# Fitting a minibinder to a VirE N-terminal domain

A surface that mixes oily, aromatic and charged groups sets a binder two tasks at once: it must bury the nonpolar parts snugly while finding partners for polar groups that would otherwise bond to water. This site on a VirE N-terminal domain-containing protein from Prevotellaceae is such a surface, and the binder is a helical miniprotein of 67 residues.

Target sequence: MDKMYEMSYFNGPITNKVPLTTLGLIEVAAIVKSKELEPQTMLLRTITDHEAARQYKGSNFPYVTPAGVFSYCSDASLVRHSSVLCMDLDHVEDVDGLKQKLIADPHFKTLMAFRSPSGDGLKWFIEIDLTRCNHRQWFDAVRNYLMSLYGLSPKQADPSVRNESRACFLCYDPEVYVNPVLTVDK

Starting binder: MRELIDGMSFEDFVMFFVLVSLVERLRAEERGENEDPALRLDDEDRALLRELMGDPFVRRALREFER

The two are predicted to dock like this:
Amino acid sequence: MDKMYEMSYFNGPITNKVPLTTLGLIEVAAIVKSKELEPQTMLLRTITDHEAARQYKGSNFPYVTPAGVFSYCSDASLVRHSSVLCMDLDHVEDVDGLKQKLIADPHFKTLMAFRSPSGDGLKWFIEIDLTRCNHRQWFDAVRNYLMSLYGLSPKQADPSVRNESRACFLCYDPEVYVNPVLTVDK
Amino acid sequence: MRELIDGMSFEDFVMFFVLVSLVERLRAEERGENEDPALRLDDEDRALLRELMGDPFVRRALREFER
Repeated sequence: MDKMYEMSYFNGPITNKVPLTTLGLIEVAAIVKSKELEPQTMLLRTITDHEAARQYKGSNFPYVTPAGVFSYCSDASLVRHSSVLCMDLDHVEDVDGLKQKLIADPHFKTLMAFRSPSGDGLKWFIEIDLTRCNHRQWFDAVRNYLMSLYGLSPKQADPSVRNESRACFLCYDPEVYVNPVLTVDK
Repeated sequence: MRELIDGMSFEDFVMFFVLVSLVERLRAEERGENEDPALRLDDEDRALLRELMGDPFVRRALREFER
């Protein structure tokens, strides 16, 4: 396939549940690395009131559905799974340190990782194989792994966001990691 | 614990953590502690749990992990 790890892309606000287009993971990483989202990302990080920050994020950021291509942003509307799981890690004391440890993890193949819109979390994209267990079982397993081996707390890896249509907001991160295997194509 | 994990193939490792997660959810359900319906085991979860618990290697690994 010309595009690897396809997922749906949505214009903001978060209440818009109809996808604009389908992007491969490399295209998503390019958006994150570009300066397109820099103004709203930097503004978001100045907002100290948590509810105001949440509302600003939901109103002003585009998002993807990392689990795949959807006709509408709901679990029942999954058209095809991307073979990707995105873990949304919050309240991370040392985001850069955790990112480097996860990239070096000996068990899970990191496809992409970038700092969350709030700046105190990490979006961690890994490849998964659905032949033996489903998406939600993968989420639970990876979450338990992170808690057991990396010492993350339950609040840092929220269990309630395990569904396939979980939105992942894109933001500006010039240090976005992309697995070199994905960029070496002749 | 890390030594146990490092000794597993990737496939065994993934399925092991799937098992750990299913067992934790089952135990919470048995104690009446799962208030979120989305976290309750469905038929697919129960079938997979039954399959995994039928493997002696998997059962042994779970016992060592829980110590």

Nothing here has been assayed; all structures and effects on binding are a model's predictions. Each variant carries swaps in the binder and is compared with the baseline, the best design so far.

## Met15→Ile

Q: Met15, in helix 2, rests against target Arg132. Judge the Met15→Ile variant: does predicted binding drop?

A: Yes, it drops sharply. Ile15 still touches that arginine and contacts form elsewhere, but binder Phe10 loses target Phe108. A stiff, branched side chain may fit here less well than flexible methionine.

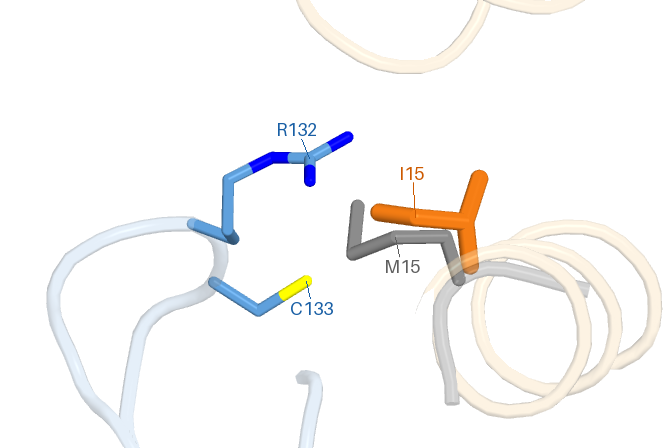
Met15→Ile by target Arg132 and Cys133, with the old side chain gray, the new one orange and target residues blue. The close-ups each come from a single predicted structure, whose polar contacts are dashed; some don't hold up in repeat predictions, and the text doesn't count them.

## Met1→Leu

Q: Met1, at the binder's tip, touches target Ser148. Would Met1→Leu be considered an affinity-maturing change?

A: No, predicted affinity stays about flat. Leu1 reaches target Ser148 and Leu149, but the added contact seems to count for little, and Met1 stays.

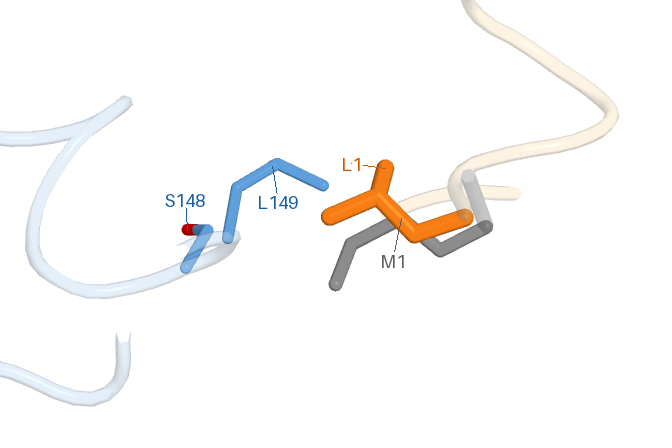
Met1→Leu beside target Ser148 and Leu149.

## Arg25→Ile

Q: Arg25, in helix 2, forms a salt bridge with target Asp140 while lying near the like charge of target Arg162. Is Arg25→Ile deleterious to binding?

A: Yes, it is predicted to be severely deleterious. The model can no longer place the binder reliably. The salt bridge probably outweighs any repulsion between the arginines.

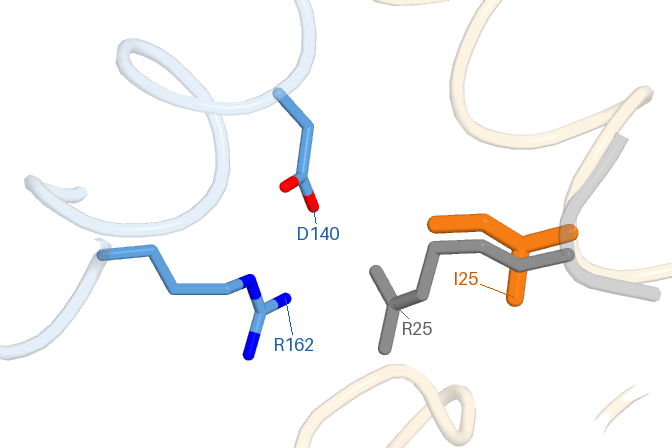
Arg25→Ile with target Asp140 and Arg162.

## Arg25→Ile and Asp45→Leu

Q: Arg25 pairs with target Asp140, and Asp45, in helix 3, hydrogen-bonds to target Gln137. Tell me whether combining Arg25→Ile with Asp45→Leu gains or loses affinity.

A: It loses a great deal of predicted affinity. The binder's placement is again uncertain. Removing Arg25 is damaging enough alone, so the effect of Leu45 cannot be read.

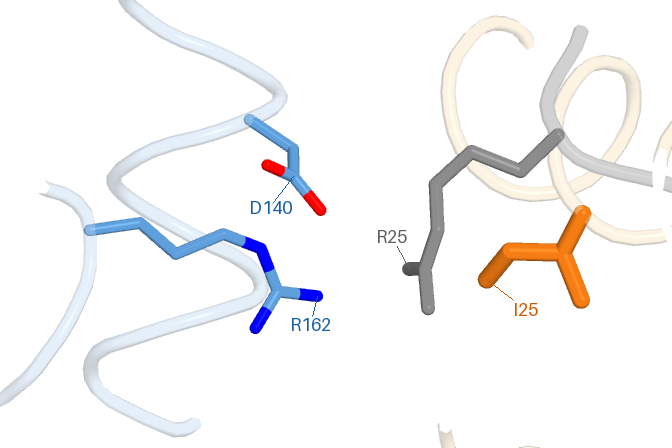
Arg25→Ile in the double variant, with target Asp140 and Arg162.

## Phe13→Leu and Glu44→Ile

Q: Phe13, in helix 2, lies against target His107, Phe108 and Tyr145; Glu44, in helix 3, hydrogen-bonds to target Asn134. Judge Phe13→Leu with Glu44→Ile: does binding drop?

A: Yes, modelled binding drops. Leu13 keeps the same partners, but Ile44 has no lasting contact, and binder Asp45 loses its bond to target Gln137. Helix 3's lost polar links may be responsible, though the swaps are not tested separately.

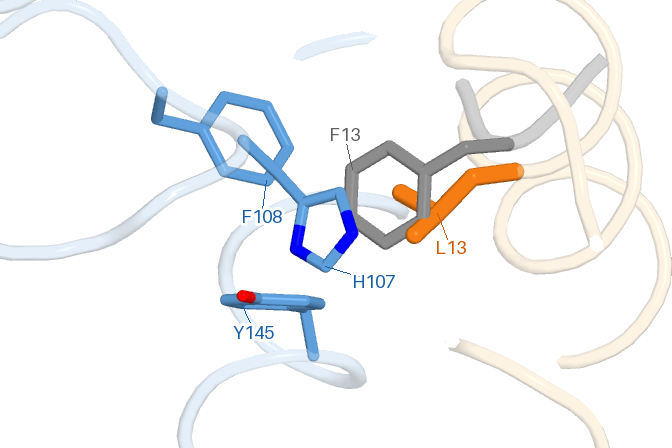
Phe13→Leu among target His107, Phe108 and Tyr145.

## Phe17→Tyr and Val20→His

Q: In helix 2, Phe17 covers target Ala141, Asn144 and Tyr145, while Val20 grazes that asparagine. Would Phe17→Tyr with Val20→His mature affinity?

A: No, the pair badly erodes computed affinity. Tyr17 keeps its packing and hydrogen-bonds to target Ser148, and His20 bonds to target Asn144. Stripping water from the new polar groups may cost more than these bonds repay; either swap could be at fault.

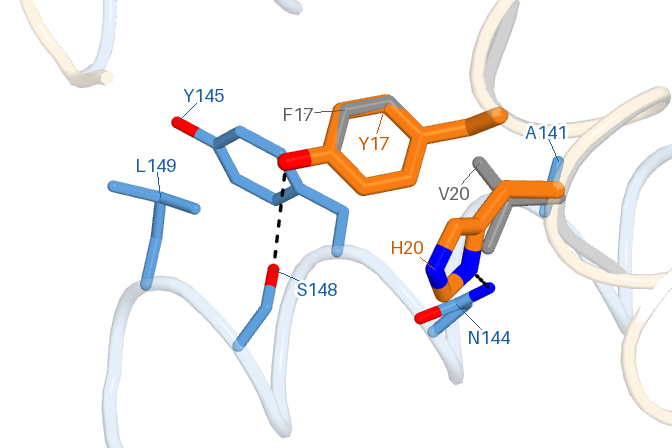
Phe17→Tyr and Val20→His against target Ala141, Asn144, Tyr145, Ser148 and Leu149.

## Ser21→Thr

Q: Ser21, in helix 2, sits against target Asp140 and hydrogen-bonds to its backbone. Is Ser21→Thr deleterious to binding?

A: Yes, the prediction is unfavorable. Thr21 trades the backbone bond for one to target Asn144. Binder Leu39 leaves target Arg162, and target Arg136 comes near both binder Arg25, a like charge, and binder Asp42, a salt-bridge partner. The extra methyl may nudge a close fit out of register.

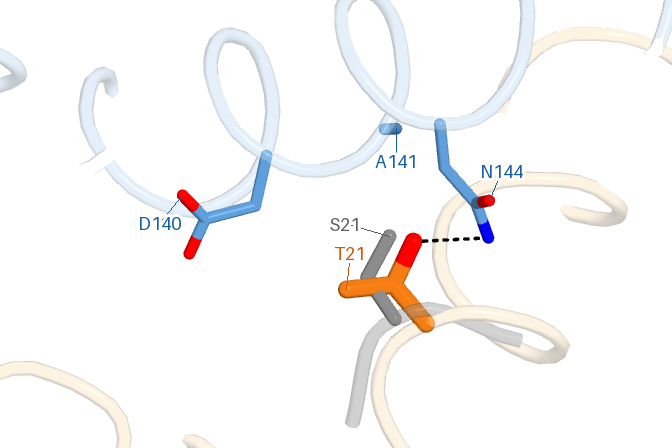
Ser21→Thr beside target Asp140, Ala141 and Asn144.

## Glu35→Arg

Q: Glu35 sits in a loop with no regular target partner. Tell me whether the Glu35→Arg variant gains or loses affinity.

A: Neither; predicted affinity is essentially unchanged. Arg35 finds no partner either, which probably explains why reversing the charge matters little. Binder Ile5 slips off target His107 without evident cost.

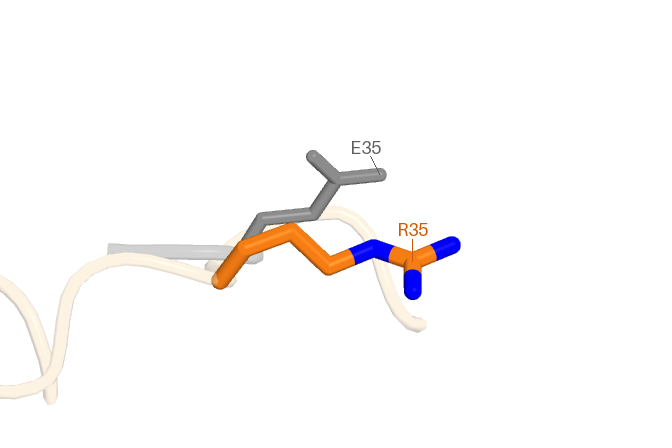
Glu35→Arg, with no target residue near enough to draw.

## Asp6→Asn

Q: Asp6, in helix 1, only brushes target His107. Judge the Asp6→Asn variant: does binding drop?

A: Yes, it drops in the model. Asn6 holds no contact, binder Ile5 loses target His107, and binder Phe10 loses target Phe108. The acid may help position this region, but its own faint contact does not explain the result.

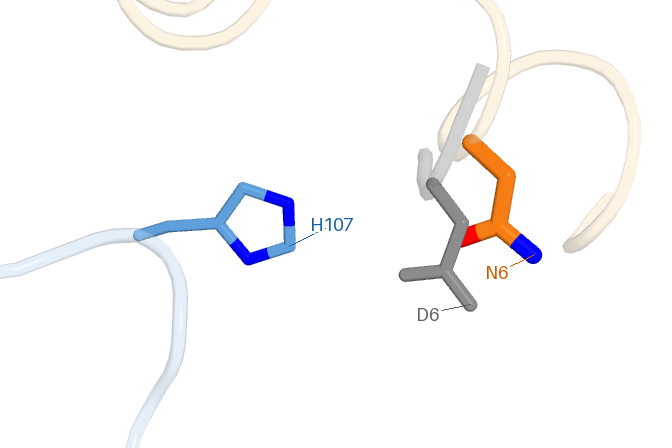
Asp6→Asn near target His107.

## Arg25→Leu and Phe65→Pro

Q: Arg25 bridges to target Asp140, and Phe65, in helix 4, touches target Ser148. Would Arg25→Leu with Phe65→Pro count as affinity-maturing?

A: No, it greatly erodes expected affinity, and no trustworthy binding arrangement emerges. This fits the earlier losses of Arg25, although proline could also disrupt helix 4.

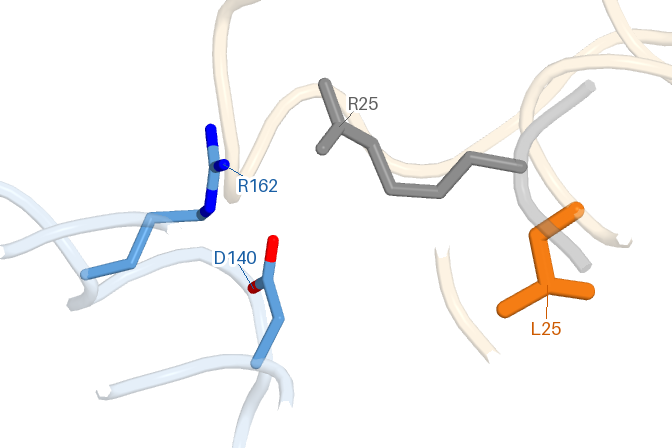
Arg25→Leu with target Asp140 and Arg162, the variant overlaid on the earlier design's pose.

## Met1→His

Q: The baseline is still the starting design, with Met1 against target Ser148. Is Met1→His deleterious to binding?

A: No, it is predicted to be neutral. His1 does not settle on the target, and binder Phe10 loses target Phe108. Neither lost contact appears essential.

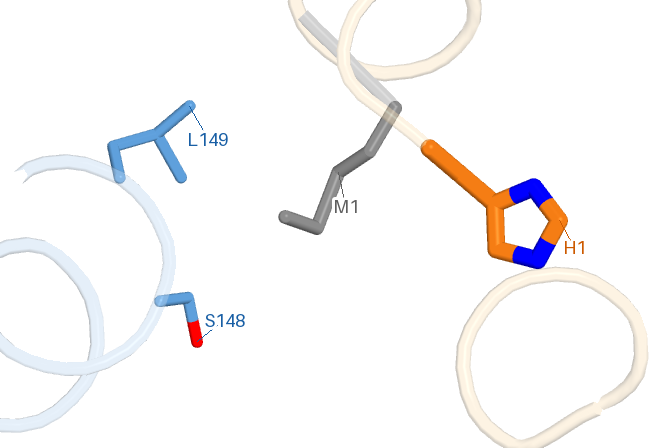
Met1→His near target Ser148 and Leu149.

## Phe13→Val

Q: Binder Phe13 meets the rings of target His107, Phe108 and Tyr145. Tell me whether the Phe13→Val variant gains or loses affinity.

A: It gains predicted affinity and becomes the baseline. Val13 keeps target His107 and Tyr145, though binder Ile5 loses that histidine. Binder Val14 now reaches target Phe108, and binder Phe17 extends to target Ser148 and Leu149. The smaller residue plausibly lets its neighbors settle closer.

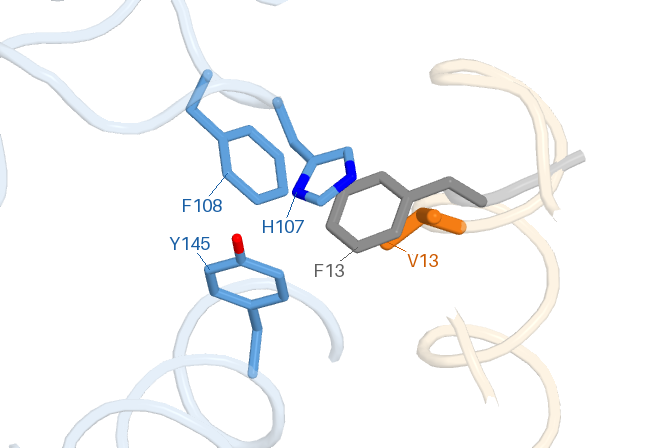
Phe13→Val among target His107, Phe108 and Tyr145.

## Asp42→Thr

Q: Loop residue Asp42 has no persistent contact with the target. Judge the Asp42→Thr variant: does binding drop?

A: No, computed binding holds steady. Thr42 is equally unengaged, so the charge seems dispensable. The swap is not kept.

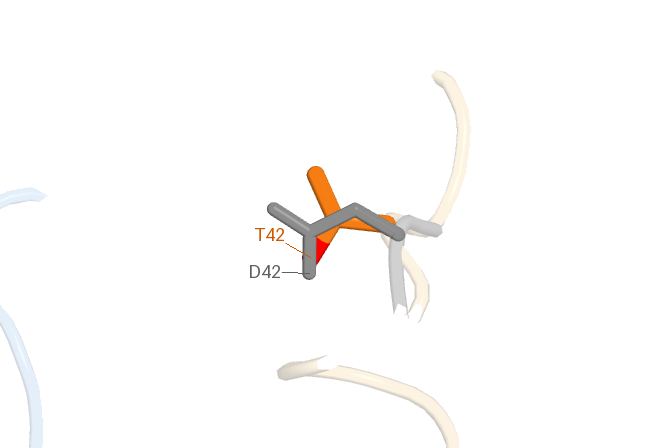
Asp42→Thr, with no target residue within drawing range.

## Arg40→Ala

Q: Arg40, another loop residue, also lacks a stable target partner. Would Arg40→Ala be considered affinity-maturing?

A: No, modelled affinity stays flat, and the baseline stands. Ala40 makes no lasting contact, and the long side chain apparently contributes little.

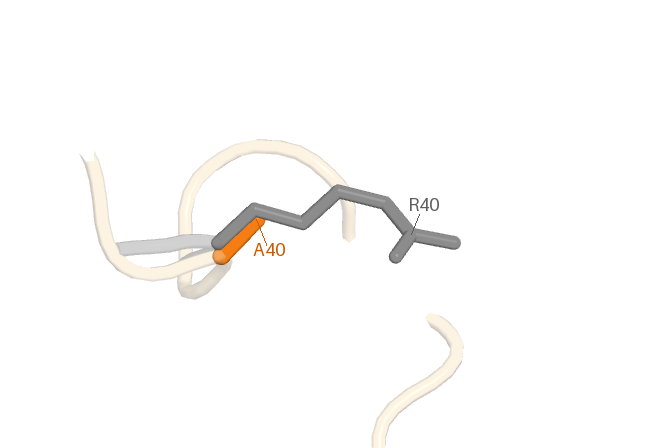
Arg40→Ala, with no target residue close enough to show.

## Met1→Val and Phe10→Ser

Q: In this baseline, Met1 touches target Ser148 and Leu149, and Phe10, in helix 2, leans on target His107 and Phe108. Is Met1→Val with Phe10→Ser deleterious?

A: No; it is predicted to be advantageous, and both swaps join the baseline. Val1 keeps target Leu149, while Ser10 touches target His107 and hydrogen-bonds to its backbone. A small hydroxyl may suit this target loop better than a ring. The neutral swaps at position 1 hint at that reading, but neither change is isolated.

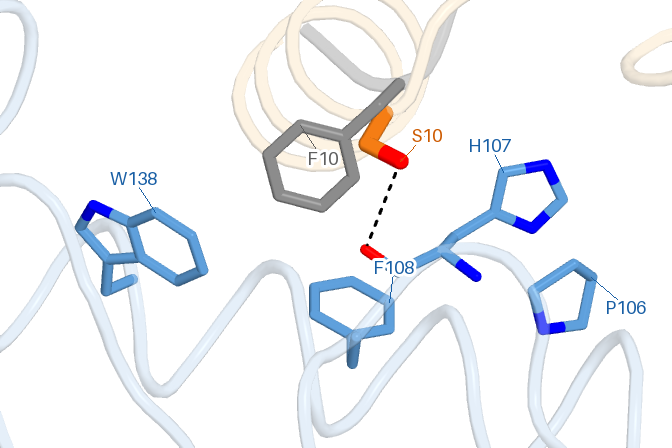
Phe10→Ser by target Pro106, His107, Phe108 and Trp138.

## Leu19→Phe and Leu39→Phe

Q: Leu19, in helix 2, has no regular target contact; Leu39, in a loop, rests on target Arg162. Tell me whether Leu19→Phe with Leu39→Phe gains or loses affinity.

A: Neither; expected affinity is about the same, and both leucines stay. Phe19 remains unengaged, while Phe39 adds target Pro159 without apparent benefit.

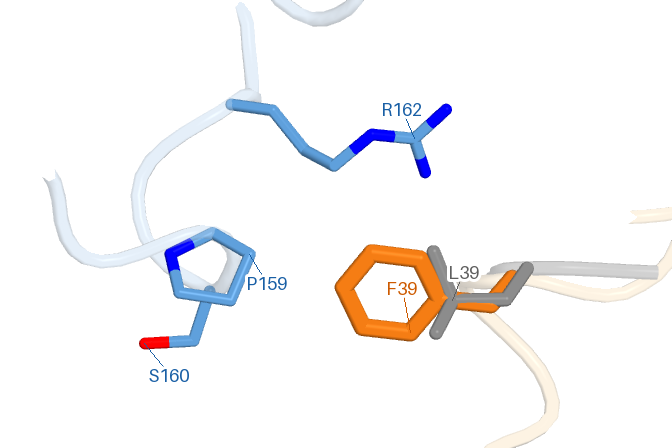
Leu39→Phe in the double variant, by target Pro159, Ser160 and Arg162.

## Val13→Tyr

Q: Binder Val13 nestles against target His107 and Tyr145. Judge the Val13→Tyr variant: does binding drop?

A: Yes, predicted binding drops steeply. Tyr13 touches the same residues, but binder Ser10 loses both its bond and its packing with target His107, and binder Ile5 leaves target Leu149. The bulky ring probably props this end of the interface open.

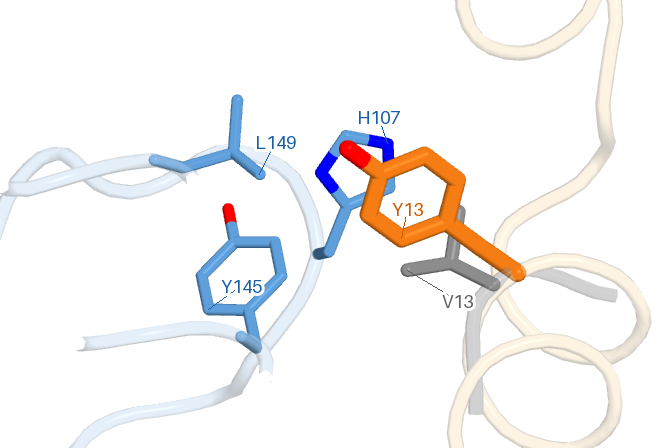
Val13→Tyr among target His107, Tyr145 and Leu149.

## Leu39→Phe

Q: Binder Leu39 still lies on target Arg162. Would Leu39→Phe alone mature affinity?

A: No, computed affinity stays flat, and Leu39 remains. Phe39 again spans target Pro159 and Arg162, suggesting that extra packing on this loop earns little.

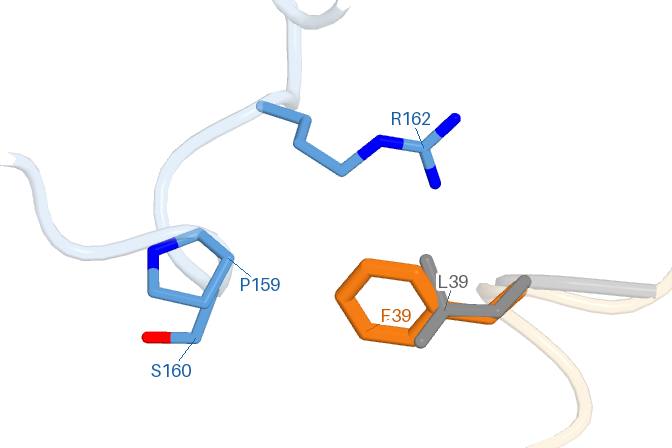
Leu39→Phe alone, by target Pro159, Ser160 and Arg162.

## What this target wants

The best design carries Met1→Val, Phe10→Ser and Phe13→Val. It is predicted to bind far better than the start, with a confidently modelled interface.

Final binder: VRELIDGMSSEDVVMFFVLVSLVERLRAEERGENEDPALRLDDEDRALLRELMGDPFVRRALREFER

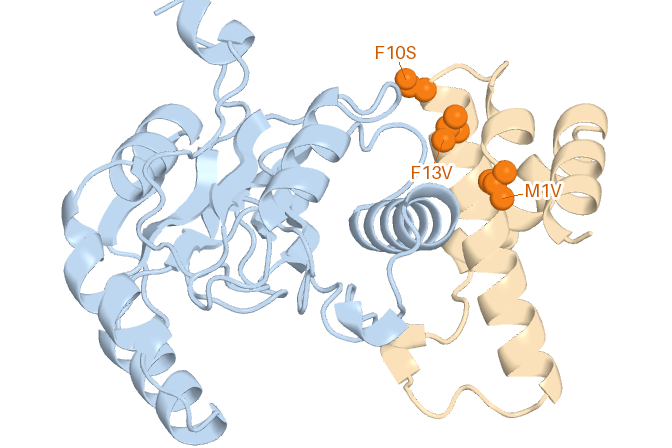
The final complex, with the target pale blue, the binder pale orange and side chains that differ from the start as orange spheres.

Binder helix 2 carries most of the interface. Facing target His107, Phe108 and Tyr145, the predictions favor small side chains: valine at 13 and, in company with Val1, serine at 10. Nonpolar Val14, Met15, Phe17 and Val18 form the middle of the contact.

Farther along, the favored chemistry is polar. Binder Ser21 bonds to the backbone of target Asp140, binder Glu24 to target Asn144, and binder Arg25 supplies the salt bridge to that aspartate. From helix 3, Glu44, Asp45 and Glu51 meet target Asn134, Gln137 and Arg132 respectively, though their individual worth is untested.

The predictions argue against a hydrophobic replacement for Arg25, tyrosine at 13, branching close to the backbone at 15 or 21, and added polarity at 17 and 20 together. The swaps tried singly at position 1 and at loop positions 35, 39, 40 and 42 change little. Extra contacts alone are a poor guide here: the predictions favor a closely seated helix that keeps its polar partners.